The target is an HNH endonuclease.

Target sequence: MAKYTIVTTDGEDYVDSLREAHKTLRAMAEHMNYGGVRIHGTNVVAYCGQKRCAGHLLARLFETEA

Starting minibinder: SKQLEKLIEEHKELLRRYLDVILEIAREAKLSEKEIEEIKKEVEKIIENFEKEAKKIDLKEAEKLSFKAQDKVEEILKEANKALEEFEKQ

In silico complex, binder last:
Amino acid sequence: MAKYTIVTTDGEDYVDSLREAHKTLRAMAEHMNYGGVRIHGTNVVAYCGQKRCAGHLLARLFETEA
Amino acid sequence: SKQLEKLIEEHKELLRRYLDVILEIAREAKLSEKEIEEIKKEVEKIIENFEKEAKKIDLKEAEKLSFKAQDKVEEILKEANKALEEFEKQ
């Protein structure tokens, strides 16, 4: 059973570990030409290379409930 | 639900962080106090509307609403950055 859920505007994806979640989210951010991701609670924010960029809300990441 | 309440509170906190950045940029761009207050009211309205509407719907719909609210605030951030870029060219 998948332990983590990733929610985007396109829907939900499931992954088995936090490591895989980070890998997936970083790949998404790179595809959109962002430098990386930061997590605020369940909110995953892709940061840009510009000064005073608050970033772009990329996804939500949380533990899948049983 | 508890998940819905968490989404709402966390997303409100995130949107307020964006507002703080937007206002900092606007001040650096030398926008008037009136212009800065209008931006603040616009963002605060987006946050208020998100909370009101999110409480009326289920979690899945609230997630969609949160991305829409975020897009609106991120657009305002882009506008603030453009204003700062124009100011810095002078």

All structures and effects here are computed, by comparing predicted complexes, and none is measured.

## Mutant 1

With Lys6→Glu, Leu14→His, Val21→Asp and Glu28→Tyr, the binder scores far below the starting design, the first baseline. In that design, Leu14 rests on target Asn43 and Val45, Val21 on Ala54, and Glu28 pairs with Arg52. The mutant has no reliable pose, perhaps because it gives up both nonpolar packing and a salt bridge.

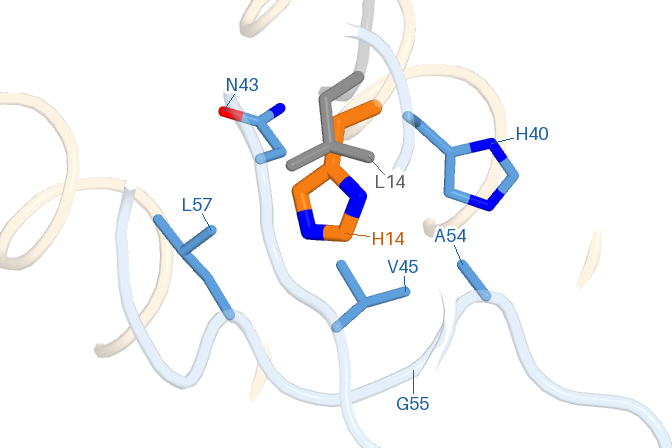
Leu14→His near target Asn43 and Val45, with the old side chain gray, the new one orange and target residues blue. In every panel, a dashed line is a polar contact in that particular model; the text follows the consensus of the predictions, so the two can differ.

## Mutant 2

Gln3→Met, Glu63→Gln, Asp71→Leu and Glu74→Met make a poorer predicted binder, with an uncertain placement. Binder position 63 sheds its negative charge near target Glu12, but methionines cannot reproduce the side-chain hydrogen bonds from Gln3 to target Glu65 and from Glu74 to target His56.

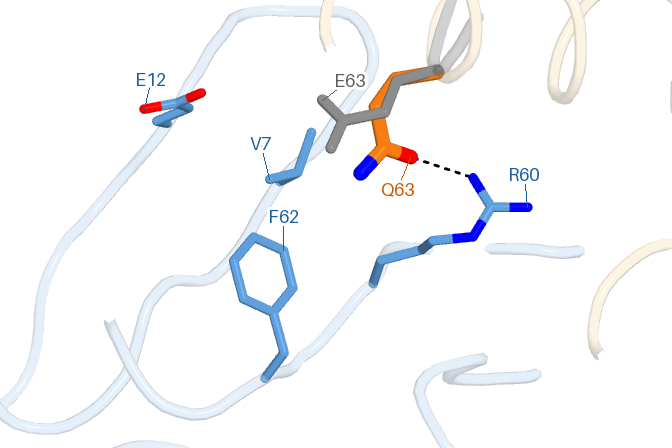
Glu63→Gln with target Val7, Glu12 and Arg60.

## Mutant 3

The pair Leu7→Asn and Glu74→Val underperforms in silico and docks unreliably. Asparagine is more polar than the leucine that lies against target Arg60, and valine lacks the carboxylate that reaches target His56. Either could be responsible.

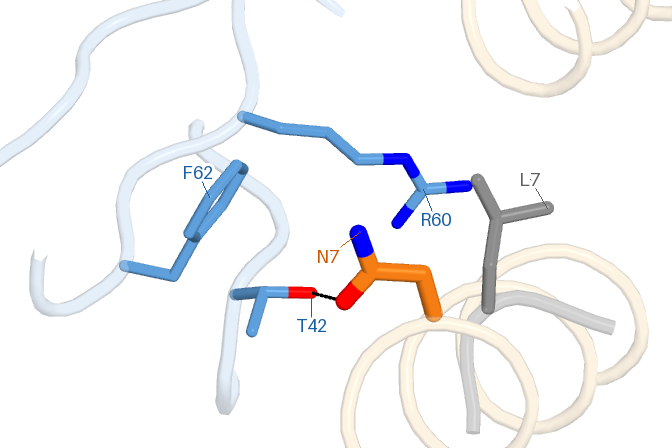
Leu7→Asn with target Thr42, Arg60 and Phe62.

## Mutant 4

Gln70→Asp with Glu74→Leu is predicted to bind much worse, and no clear pose emerges. Both original residues meet target Leu57, Gln70 by packing and Glu74 by a hydrogen bond to its backbone. Every replacement of Glu74 is nonpolar and accompanies a decline, which hints that its polar bonds matter, though it never changes alone.

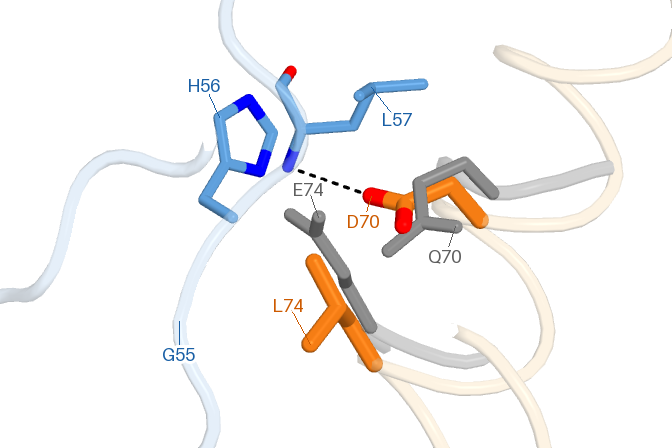
Gln70→Asp and Glu74→Leu with target His56 and Leu57.

## Mutant 5

Arg17→Gly plus Asn81→Asp gives a weaker expected binder whose position is unresolved. Binder Arg17 hydrogen-bonds to target His40, while Asn81 only grazes target Arg52. Glycine removes that bond and may also loosen the first helix.

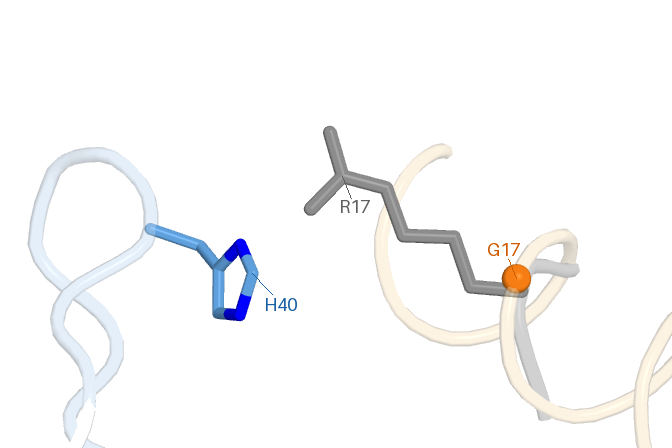
Arg17→Gly with target His40.

## Mutant 6

Glu63→Ala alone scores far above the baseline and replaces it. The binder's glutamate sits against nonpolar target Val7 and close to the like charge of Glu12. Alanine keeps the Val7 contact and also touches Arg60, so the likely benefit is a compact fit free of repulsion.

The first helix adjusts too. Binder His11 gains a hydrogen bond to target Arg60, Leu14 moves from target Asn43 and Val45 to Leu57, and Arg17 releases target His40.

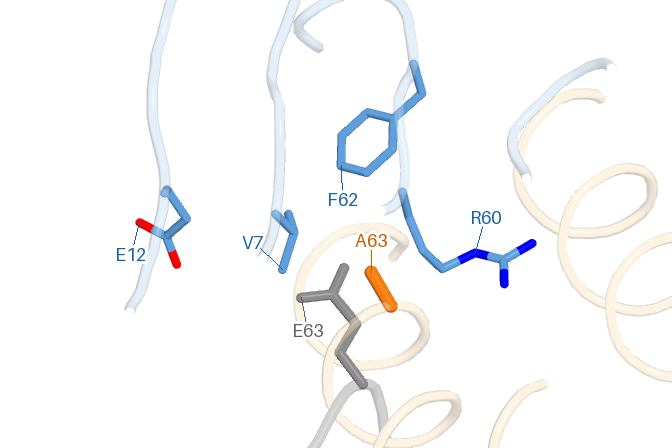
Glu63→Ala with target Val7, Glu12 and Arg60.

## Mutant 7

Leu7→Trp and Leu59→Phe yield a much poorer predicted binder, with no dependable pose. Leu7 lies against target Arg60, and Leu59 against target Phe62 and Glu65. Aromatic rings may be too bulky for one or both sites.

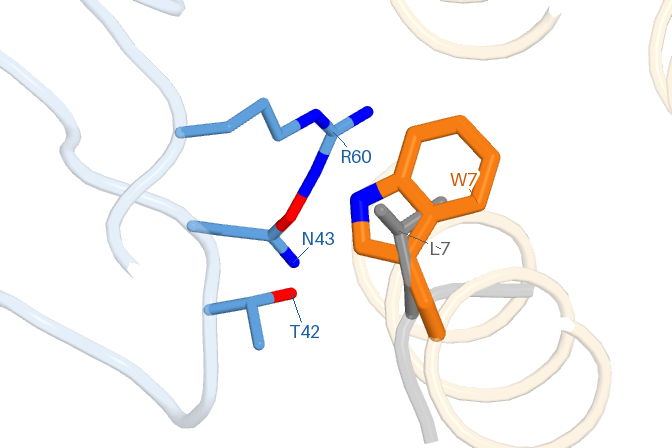
Leu7→Trp with target Thr42, Asn43 and Arg60.

## Mutant 8

Combining Gln3→Arg and Ser66→Thr puts the mutant far below the baseline. Arg3 keeps glutamine's hydrogen bond to the backbone of target Glu63 but no longer packs against that residue. Thr66 retains contact with target Arg60 and adds a hydrogen bond. These modest changes do not explain so large a drop.

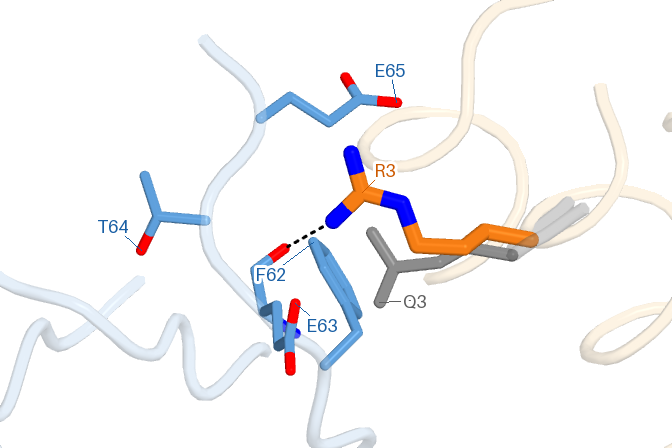
Gln3→Arg with target Glu63 and Glu65.

## Mutant 9

The mutant carrying Glu10→Gln and Glu28→Lys is expected to be a weaker binder. Gln10 preserves the glutamate's contacts with target Gly41, Thr42 and Asn43. Lys28, however, forfeits the salt bridge to target Arg52, and binder Ile25 loses hold of that arginine too. The charge reversal is the likelier cause, although it is not isolated.

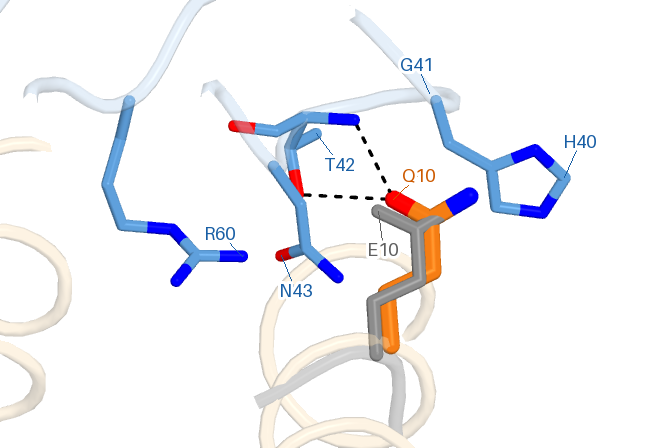
Glu10→Gln with target Gly41, Thr42 and Asn43.

## Mutant 10

Leu59→Tyr together with Phe67→Arg underperforms by a wide margin and leaves the pose in doubt. Binder Phe67 covers a broad patch, from target Val7 to Thr9 and from Leu57 to Arg60. A flexible, charged arginine probably substitutes badly for its ring, while tyrosine again adds bulk at a site facing target Phe62.

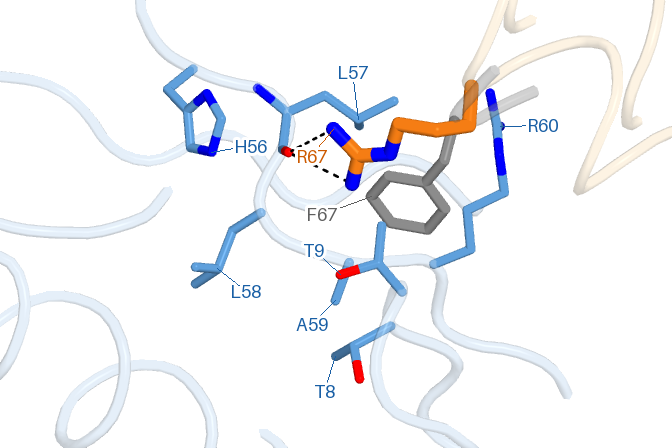
Phe67→Arg with target Thr8, Thr9, Leu57 and Ala59.

## Mutant 11

His11→Gln and Leu59→Ile produce a better predicted binder, and both carry forward. Gln11 keeps the hydrogen bond to target Arg60 and now packs against it as well. Ile59 meets target Phe62 and Glu65 just as leucine does. Elsewhere, binder Ser1 gains a hydrogen bond to target Glu65, and Ser66 trades packing on target Arg60 for a hydrogen bond. Either swap could drive the improvement.

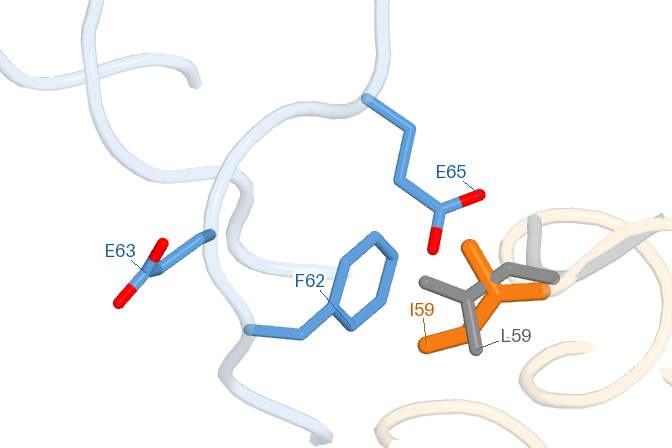
Leu59→Ile with target Phe62 and Glu65.

## Mutant 12

With Glu10→Phe, Val21→Thr, Glu24→Asp and Phe67→Met, predicted binding is much worse and the placement unreliable. Phenylalanine cannot make Glu10's side-chain hydrogen bonds to target Thr42. Val21 and Glu24 both contact target Arg52, which a shorter aspartate may struggle to reach. Methionine offers no flat ring to the patch around target Leu57.

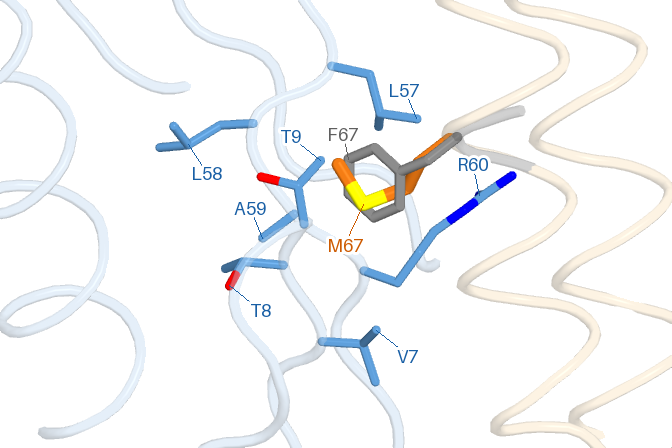
Phe67→Met with target Val7, Thr9, Leu57 and Ala59.

## Mutant 13

Gln3→Lys with Ala69→Thr scores far below the baseline. Lys3 forms a salt bridge with target Glu63, but glutamine's hydrogen bonds to that residue's backbone and to target Glu65 disappear. So do the links from binder Ser1 to target Glu65 and from binder Glu24 to target Arg52. Position 69 makes no lasting contact either way, suggesting that complementary charge does not make up for glutamine's bonding pattern.

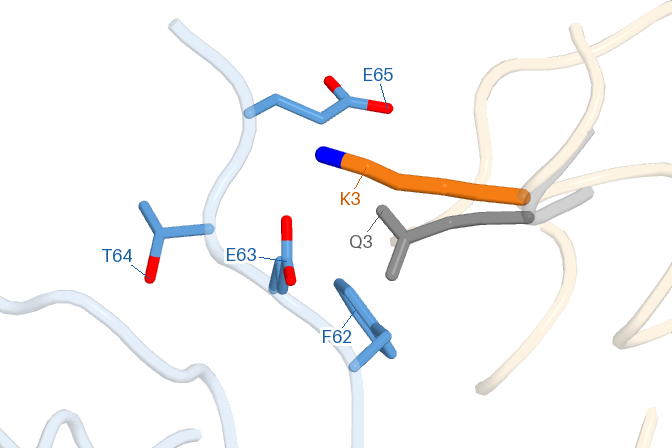
Gln3→Lys with target Glu63 and Glu65.

## Mutant 14

Lys60→His and Ala63→Asp are expected to weaken binding greatly, and the mutant finds no convincing pose. Binder Lys60 pairs with target Glu12 and hydrogen-bonds to Tyr14, roles that a shorter, mostly neutral histidine may fill poorly. Asp63 returns a negative charge to the neighborhood of Glu12, plausibly compounding the loss.

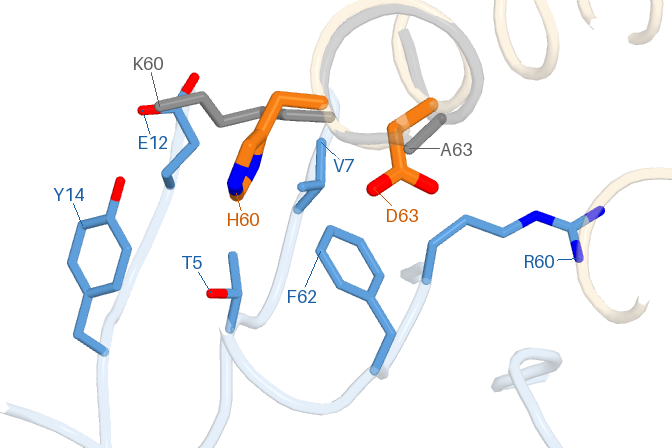
Lys60→His and Ala63→Asp, laid onto the baseline's pose, with target Val7, Glu12 and Tyr14.

## Mutant 15

Lys6→Leu, Arg16→Gln, Ser66→Thr and Asn81→Glu together outperform the baseline in silico, and all are kept. Leu6 packs against target Thr42, whereas lysine only brushes Gly41. Thr66 adds packing to serine's hydrogen bond with target Arg60. Binder Glu10 gains a salt bridge to that arginine and contacts with Asn43, while positions 16 and 81 have no steady partner.

No single swap can take the credit. Since Thr66 also appears in mutant 8, the drop there may stem from Arg3.

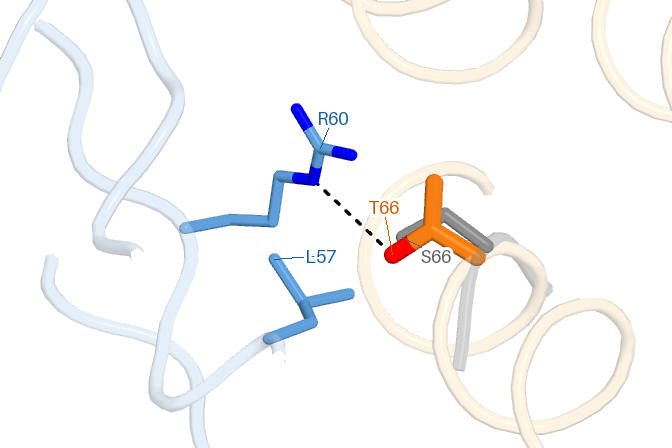
Ser66→Thr with target Leu57 and Arg60.

## Mutant 16

Gln11→His, Ile59→Leu, Ala63→Thr and Thr66→Ser make a far poorer predicted binder. His11 and Ser66 still hydrogen-bond to target Arg60 but stop packing against it, and binder Leu7 and Glu10 lose their packing on target Thr42. Thr63 retains alanine's partners, target Val7 and Arg60, though its bulk may shift the helix. With three earlier swaps reversed at once, the cause stays open.

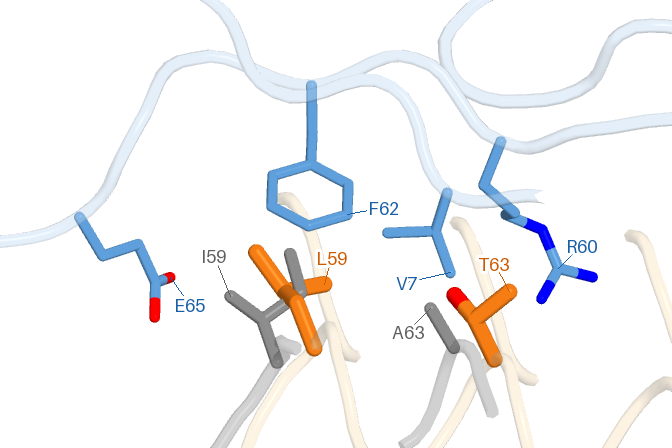
Ala63→Thr and Ile59→Leu with target Val7, Arg60 and Phe62.

## Mutant 17

On its own, Ile25→Trp is predicted to bind worse. Tryptophan still lies against target Arg52, and binder Glu88 gains a salt bridge to that residue. Farther away, however, binder Leu6 and Leu7 lose target Thr42, and Glu10 loses its hydrogen bond to the backbone of target Asn43. The large ring may tilt the first helix off those contacts.

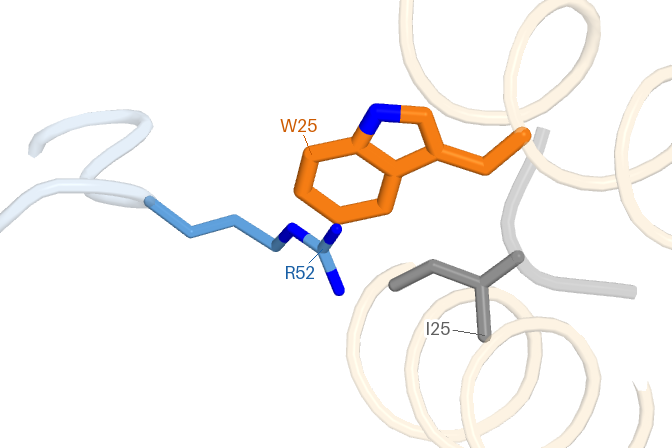
Ile25→Trp with target Arg52.

## What the predictions favor

The best design is mutant 15, a far better predicted binder than the start, with a confidently modelled interface. It carries Lys6→Leu, His11→Gln, Arg16→Gln, Leu59→Ile, Glu63→Ala, Ser66→Thr and Asn81→Glu.

Final sequence: SKQLELLIEEQKELLQRYLDVILEIAREAKLSEKEIEEIKKEVEKIIENFEKEAKKIDIKEAAKLTFKAQDKVEEILKEAEKALEEFEKQ

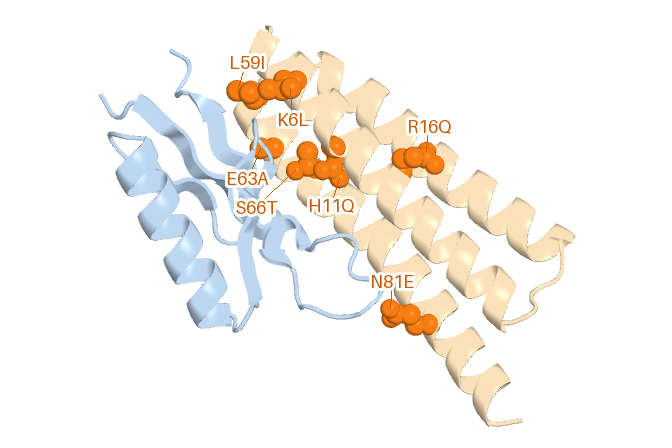
The final complex, with the target pale blue, the binder pale orange and side chains that differ from the start as orange spheres.

The predictions most clearly favor a small, uncharged residue at binder position 63, against target Val7 and near Glu12. The remaining preferences rest mostly on combined swaps. On the binder's third helix, Phe67 supplies an aromatic face for the patch around target Leu57, Ile59 an aliphatic contact for Phe62, and Lys60 and Lys64 positive charge near Glu12.

Target Arg60 is best surrounded by side chains that pack as well as bond, as binder Gln11 and Thr66 do. Along the first helix, the models favor Gln3 for hydrogen bonds to target Glu63 and Glu65, leucines at 6 and 7 and Glu10 against target Thr42, and Ile25 with acidic Glu24 and Glu28 around target Arg52.

The changes to avoid are an acid at binder position 63, positive charge at 3, 28 or 67, aromatic bulk at 7, 25 or 59 and, more tentatively, a nonpolar residue at 74.